Student: The target is Alba, a DNA/RNA-binding protein from Nanoarchaeum equitans: MPEVFIGKKPLTNYVMAVVMQFMQGANEVVIKARGRNISRAVDVAERVRKRFLAGQVDVGDIKIDSEEVVDPATGQKRTVSTIEIKLVKK

The starting binder is a nanobody: QWQLVESGGGLVQAGGSLRLSCTASGFTVSSRPMGWYRQTAGNEREWVAFIFISGRTYYADSVKGRFTISRDNAKNTVYLQMNSLKPEDTAVYYCATVKSPRSVSFSWGQGTPVTVSS

Here is the predicted structure of the unmutated complex.
């Protein structure tokens, strides 16, 4: 399953990566993010759906979850929210 | 090995025009989305324009109506025609494409500096 993890790069880099996977023949692309990057993942999905691939893709399944991570500096466990946004070719 | 080489930058007065070129080797510019970005010192690279495989074009709001991205597939080259230049367009301009979409890694040129004097 093609996927794109959202991190600290400019949003349009993630947009271009999603678009490229569809142009390479993908029927679905999953946009994944954790914590503060969740809103950025929604922004990427919406720019692809409404602007760059308007009329060509739509939002399918959205999965929300959480996971424990260990802070490498302190060894402390914390819970982080996660999202998976599936874009589907129409 | 993929390479992108930008050219055409320089010094121009406000209101003037420049045409930037980006010649690719190792891949075909028509086979993938191509983009222009720009960067001022100490800031993140800012998206300027895309041209998609279909030939559709997209522009940042700050340049819409003034800049035009195009390509010449025979020369394996992408262009940025910049008209009505303003001092805030001063930056190093980079041509880019996605190298690996899964890791969101990009292939970048070395950049071509543009200075717009008032």
């Amino acid at each position: 399953m093609p996927e794109v993890f959202i991190g600290k790069k400019p949003l349009t880099n993630y947009v271009m990566a999603v678009v490229m996977q569809f142009m390479q023949g993908a029927n679905e692309v999953v946009i994944k993010a954790r914590g503060r990057n969740i809103s950025r993942a929604v922004d990427v999905a919406e720019r692809v759906r409404k602007r760059f691939l308007a009329g060509q893709v739509d939002v399918g399944d959205i999965k929300i979850d959480s996971e424990e991570v260990v802070d490498p500096a302190t060894g402390q466990k914390r819970t982080v929210s996660t999202i998976e946004i599936k874009l589907v070719k129409k | 090995q993929w390479q992108l080489v930008e050219s055409g930058g320089g010094l121009v007065q406000a209101g003037g025009s420049l045409r930037l070129s980006c010649t690719a080797s190792g891949f075909t510019v028509s086979s993938r989305p191509m983009g222009w970005y720009r960067q001022t010192a100490g800031n993140e690279r800012e998206w300027v324009a895309f041209i998609f495989i279909s030939g559709r074009t997209y522009y940042a709001d700050s340049v819409k109506g003034r800049f035009t991205i195009s390509r010449d597939n025979a020369k394996n080259t992408v262009y940025l025609q910049m008209n009505s230049l303003k001092p805030e367009d001063t930056a190093v301009y980079y041509c880019a494409t996605v190298k690996s979409p899964r890791s969101v890694s990009f292939s970048w040129g070395q950049g071509t500096p543009v200075t717009v004097s008032s």

Where do they meet?

Tutor: Mostly on Alba's helices, where Met16, Ala17, Val19, Met20, Met23 and Phe52 form a hydrophobic patch, alongside Lys9, Asn13, Gln21 and Arg51. All three binder CDRs and some framework residues take part. Numbering runs sequentially along each chain, not by an antibody scheme. No experiments stand behind these structures or outcomes; both are predictions.

Student: How would S103Q+V104H change engagement with the target?

Tutor: It is predicted to weaken it greatly. In the parent sequence, our best so far, both CDR3 residues hydrogen-bond through their backbones to Alba's Lys9, and Val104 nestles against Alba's Lys9, Asn13, Tyr14 and Ala17. The variant cannot be placed reliably; perhaps the larger, more polar histidine fits badly.

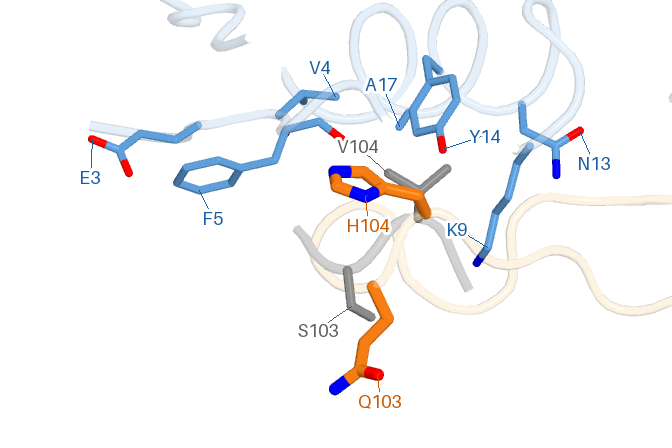
S103Q+V104H near Alba's Lys9, Asn13 and Tyr14, with old side chains gray, new ones orange and target residues blue. The close-ups each come from a single predicted structure, whose polar contacts are dashed; the description keeps to bonds found in a majority of the models.

Student: If Y58L+R102K+F106N were built, would it beat the parent sequence?

Tutor: Probably not; it should fall far short, with no dependable binding mode. It removes two aromatic rings: Tyr58, lying against Alba's Arg51 and Phe52, and Phe106, covering Alba's Asn13 and Met16. These plausibly matter more than Arg102, which only grazes the target.

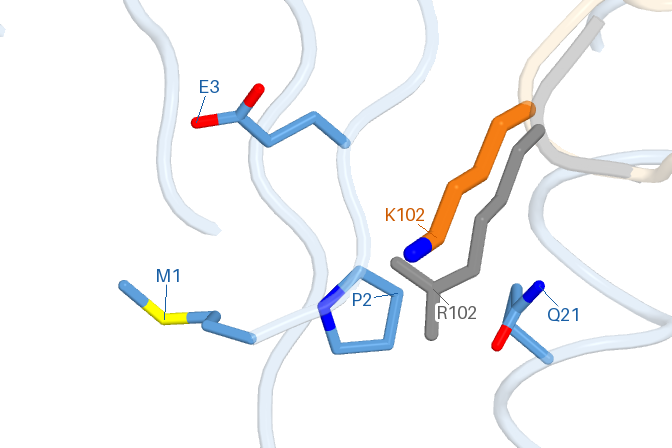
R102K near Alba's Pro2, Glu3 and Gln21.

Student: Is P33A+Y58F a stronger binder or a weaker one?

Tutor: Slightly stronger, by prediction, and it becomes the parent sequence. In CDR1, Pro33 presses on Alba's Met16 and Met20, whereas alanine just brushes them. In CDR2, Phe58 keeps the packing on Alba's Arg51 and Phe52 but loses tyrosine's hydrogen bond. These lighter contacts don't explain the gain.

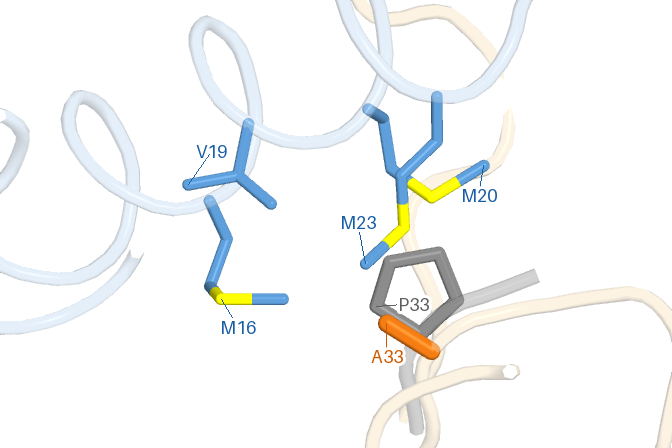
P33A beside Alba's Met16, Met20 and Met23.

Student: Could V104N+F106T weaken the interaction?

Tutor: Yes, a severe weakening is predicted, and no trustworthy complex emerges. Both mutations put polar groups where hydrophobic side chains cover Alba's Tyr14 and Met16, and burying such groups is probably costly.

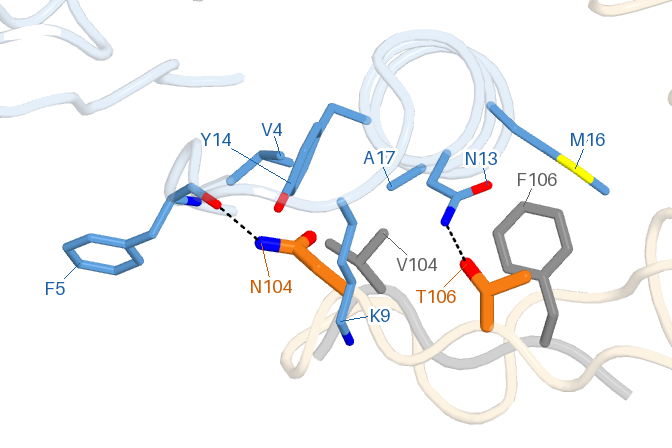
V104N+F106T near Alba's Asn13, Tyr14 and Met16.

Student: What do you predict for A33P+R102Y?

Tutor: Probably weaker engagement. Proline regains its packing on Alba's Met16 and Met20, while Tyr102 only skims Alba's Gln21. Elsewhere, hydrogen bonds shift, and the binder's Ser103 loses its bond to Alba's Lys9. Neither mutation can be blamed alone.

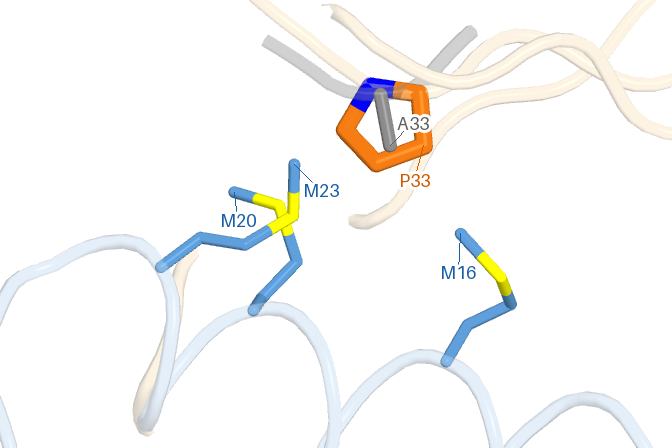
A33P beside Alba's Met16, Met20 and Met23.

Student: Does V98L+S105D outperform the parent sequence?

Tutor: No, they are predicted to perform alike, so the parent sequence stays. The longer Leu98 in CDR3 adds Alba's Ala17 to valine's contacts with Met16 and Met20. Asp105, like serine, hardly reaches Alba's Lys9. Losses elsewhere, including the binder's Phe58 against Alba's Arg51, may offset the added packing.

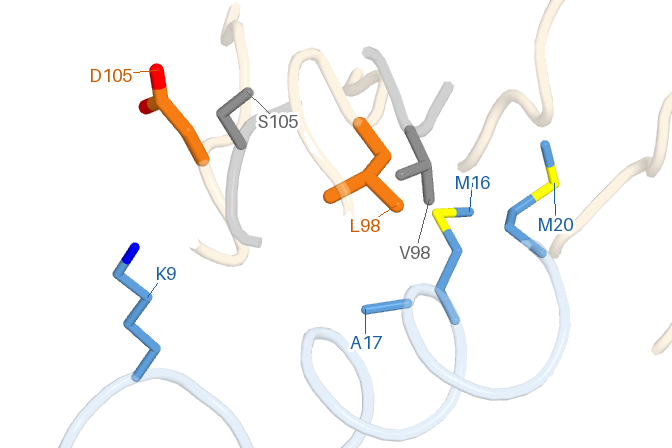
V98L+S105D near Alba's Lys9, Met16, Ala17 and Met20.

Student: How would V98L+S100G change engagement?

Tutor: It is expected to strengthen it, and both mutations carry forward. Leu98 keeps Alba's Met16 and trades Met20 for Ala17, while the binder's Ala33 settles against both methionines. Position 100 makes no lasting contact before or after, so any help from glycine may come through the loop's shape.

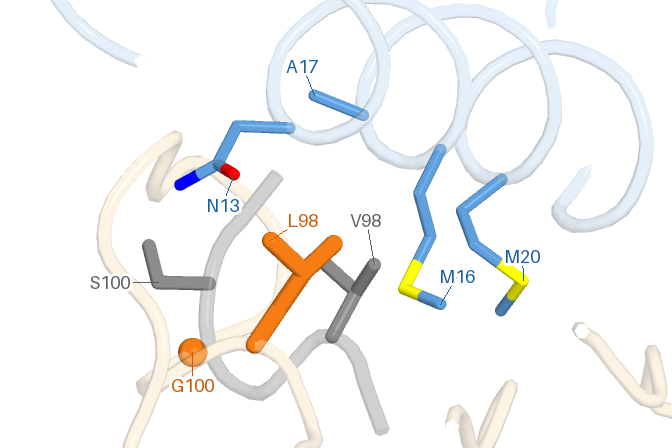
V98L+S100G near Alba's Met16, Ala17 and Met20.

Student: Would F58L+R102Y+V104L, once built, beat the parent sequence?

Tutor: Probably not; it should fall far short. It gives up Phe58's ring against Alba's Phe52 and lengthens Val104, which sits against Alba's Lys9 and Tyr14. No reliable placement shows the new contacts, but staying hydrophobic seems not to be enough.

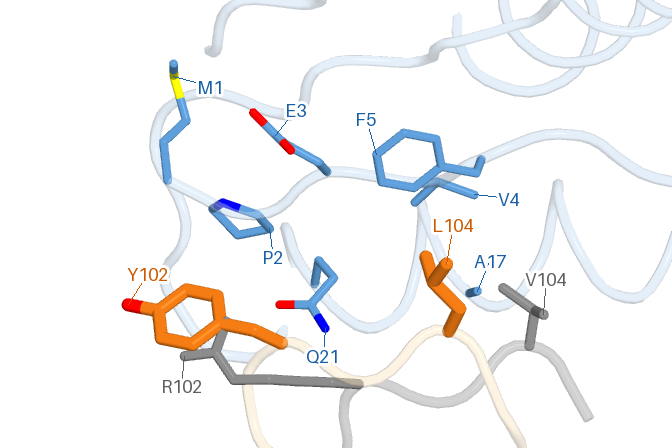
R102Y+V104L near Alba's Val4, Ala17 and Gln21.

Student: Which describes A33Y+Y59W, stronger or weaker?

Tutor: Much weaker, in the prediction. Tyr33 extends alanine's contacts to Alba's Val19 and Met23, but the binder's Phe52 loses Alba's Met23, and its Ile53 loses Met20. Trp59 keeps the backbone hydrogen bond to Alba's Arg51. The bulky ring at 33 may crowd CDR2 off the patch.

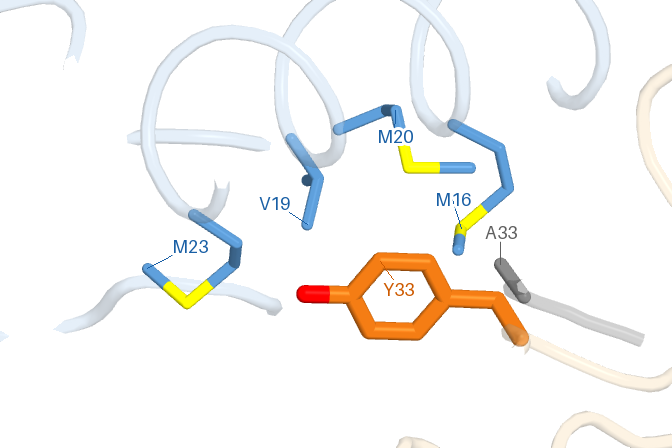
A33Y beside Alba's Met16, Val19, Met20 and Met23.

Student: Could F50M+V104Y weaken the interaction?

Tutor: Yes, a large loss is expected, with no credible docked arrangement. Flexible methionine replaces a CDR2 ring spanning Alba's Thr12, Met16 and Phe52, and tyrosine may be too big for valine's place beside Alba's Lys9 and Tyr14.

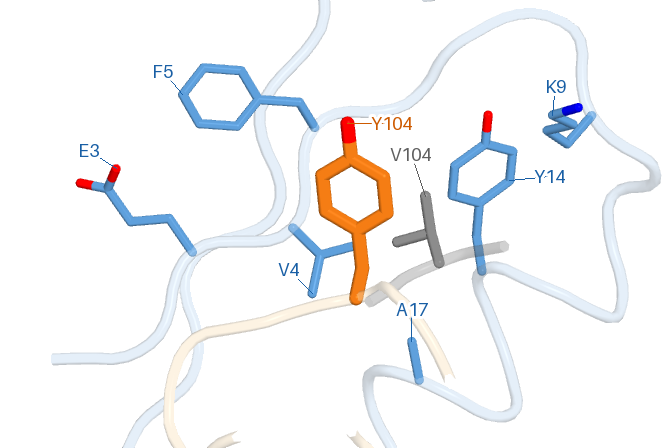
V104Y near Alba's Lys9, Tyr14 and Ala17.

Student: What consequence would you predict for I53P+R102Y+S105D?

Tutor: Probably stronger engagement, and this becomes the parent sequence. Asp105 turns serine's hydrogen bond with Alba's Lys9 into a salt bridge. Tyr102 rests against Alba's Gln21, which arginine only grazes, and Pro53 keeps isoleucine's contact with Alba's Met20. Charge pairing and ring packing could both help, though neither is tested alone.

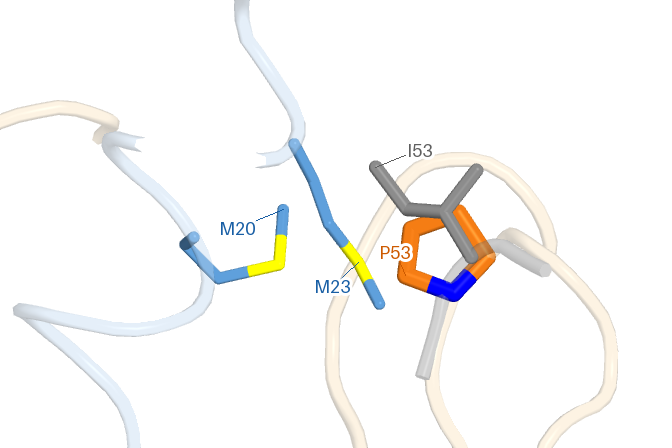
I53P beside Alba's Met20 and Met23.

Student: Does L98I+Y102N outperform the parent sequence?

Tutor: No, it is predicted to underperform. Ile98 still meets Alba's Met16 and Ala17, and Asn102 swaps packing on Alba's Gln21 for a hydrogen bond. Farther away, the binder's Trp47 loses Alba's Arg51, and the two chains' Phe52 residues separate. Either altered branching or the missing ring might shift the fit.

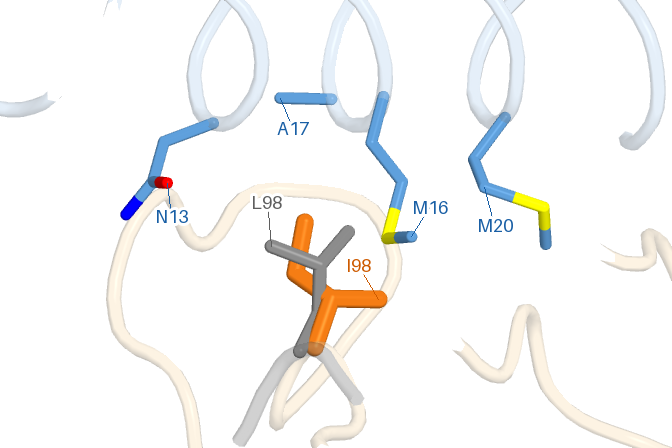
L98I beside Alba's Met16 and Ala17.

Student: How would A33V+T57I+K99E alter engagement?

Tutor: It is expected to weaken it. Val33 keeps Alba's Met20 but loses Met16, and the framework's Tyr37 and Trp47 let go of Alba's Thr12. Binder positions 57 and 99 have no persistent contact either way, though indirect effects remain possible.

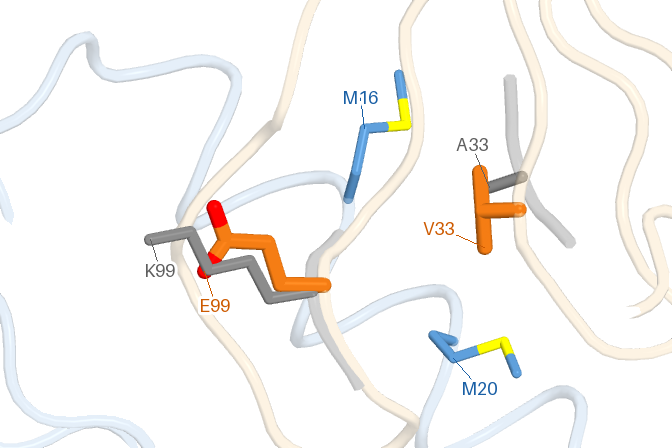
A33V+K99E with Alba's Met16 and Met20.

Student: Assuming S31T+A33L were built, would it beat the parent sequence?

Tutor: Probably not; it should fall short. Position 31 stays off the interface. Leu33 touches the same target methionines as alanine, but the binder's Phe50 and Phe52 both lose Alba's Phe52, again suggesting that bulk at 33 displaces CDR2.

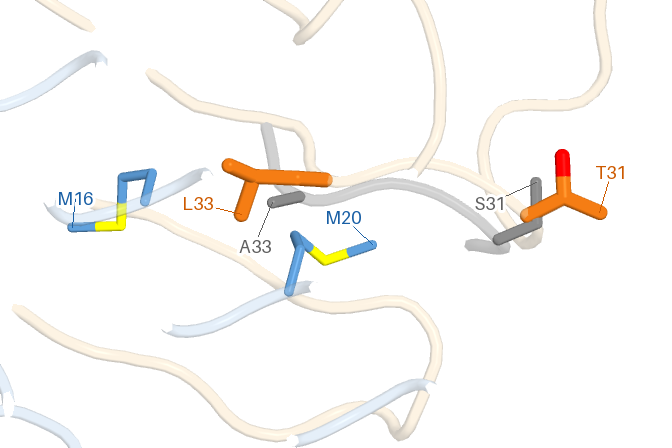
S31T+A33L with Alba's Met16 and Met20.

Student: Is A33V+G100S stronger or weaker than the parent sequence?

Tutor: Weaker, by prediction. Val33 retains Alba's Met16 and Met20, but the binder's Phe52 and Pro53 lose that Met20, and its Asp61 loses a salt bridge to Alba's Arg51. Ser100, like glycine, makes no regular contact. Crowding or a less pliable loop could be responsible.

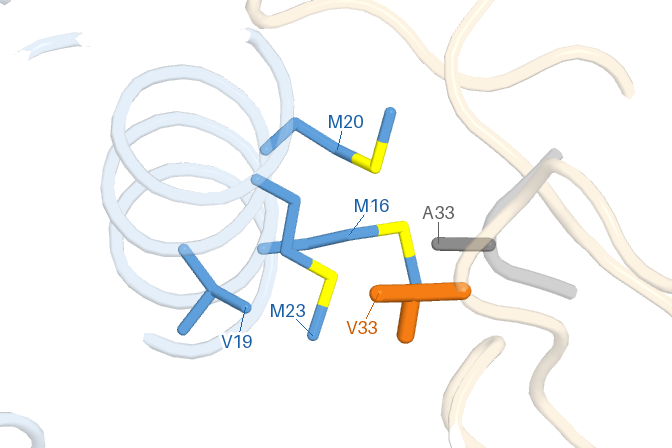
A33V beside Alba's Met16, Val19, Met20 and Met23.

Student: Could S103V+V104W weaken the interaction?

Tutor: Yes, the predicted drop is steep, and the variant's position on Alba is uncertain. Ser103 merely brushes Alba's Ala17, whereas Val104 fits against Alba's Lys9 and Tyr14 and bonds to Asn13 through its backbone. Tryptophan's bulk is therefore the likelier cause.

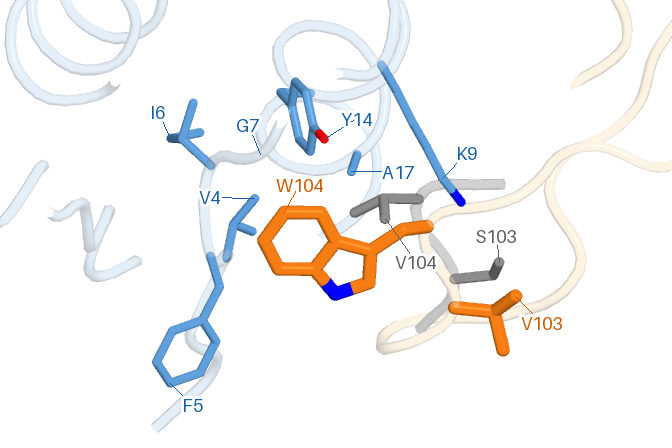
S103V+V104W near Alba's Lys9, Tyr14 and Ala17.

Student: Does F52L+Y59W outperform the parent sequence?

Tutor: No, they are expected to perform alike, so neither mutation is kept. The binder's Leu52 holds Alba's Val19 but gives up Alba's Met20, Met23 and Phe52. Trp59 preserves the bond to Alba's Arg51, which uses the binder's backbone. The contacts don't explain why the lost packing costs so little.

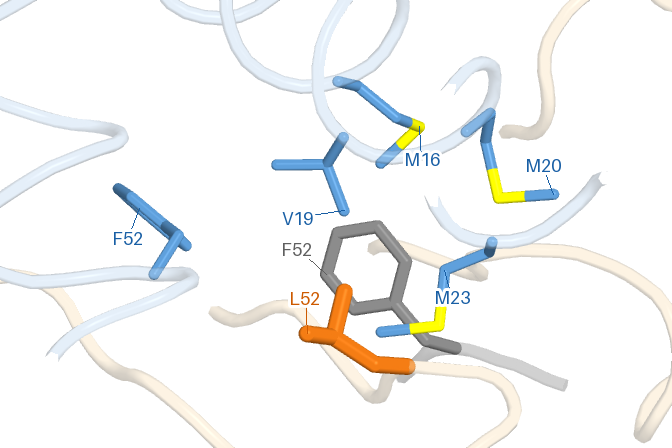
The binder's F52L near Alba's Val19, Met20, Met23 and Phe52.

Student: Which design is best overall?

Tutor: The one carrying P33A+I53P+Y58F+V98L+S100G+R102Y+S105D. It is predicted to bind far better than the start, with moderate confidence in its interface: QWQLVESGGGLVQAGGSLRLSCTASGFTVSSRAMGWYRQTAGNEREWVAFIFPSGRTFYADSVKGRFTISRDNAKNTVYLQMNSLKPEDTAVYYCATLKGPYSVDFSWGQGTPVTVSS

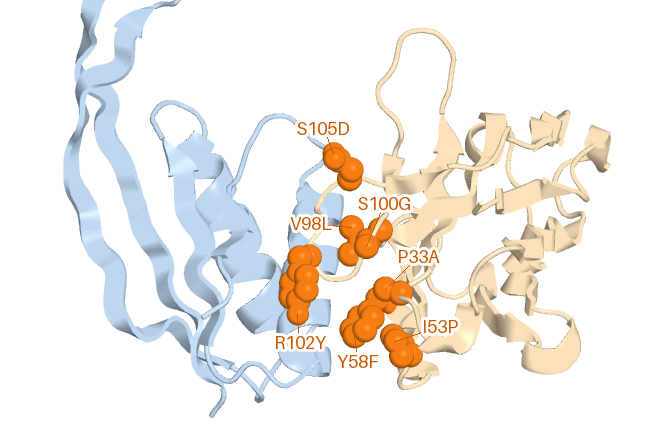
The final complex, with Alba pale blue, the binder pale orange and side chains that differ from the start as orange spheres.

Student: So what does this target want from a binder?

Tutor: The predictions favor hydrophobic cover for Alba's helices. The binder's Trp47, Phe50 and Phe58 gather around Alba's Phe52, while its Leu98 and Phe106 cover Alba's Met16. Small alanine is favored at binder position 33, facing the methionines, and glycine at 100 may help CDR3 settle. Around that core, the binder's Asp105 and Asp61 pair with Alba's Lys9 and Arg51, and its Tyr102 lies against Alba's Gln21. Leucine at binder position 52 and tryptophan at 59 appear tolerated together.

The predictions disfavor larger residues at binder position 33, small polar ones at 106, and leucine at 58. Above all, they favor keeping the compact Val104 against Alba's Lys9 and Tyr14, since every variant replacing it fares far worse. Because each mutation comes with others, these preferences are inferences from the pattern across variants.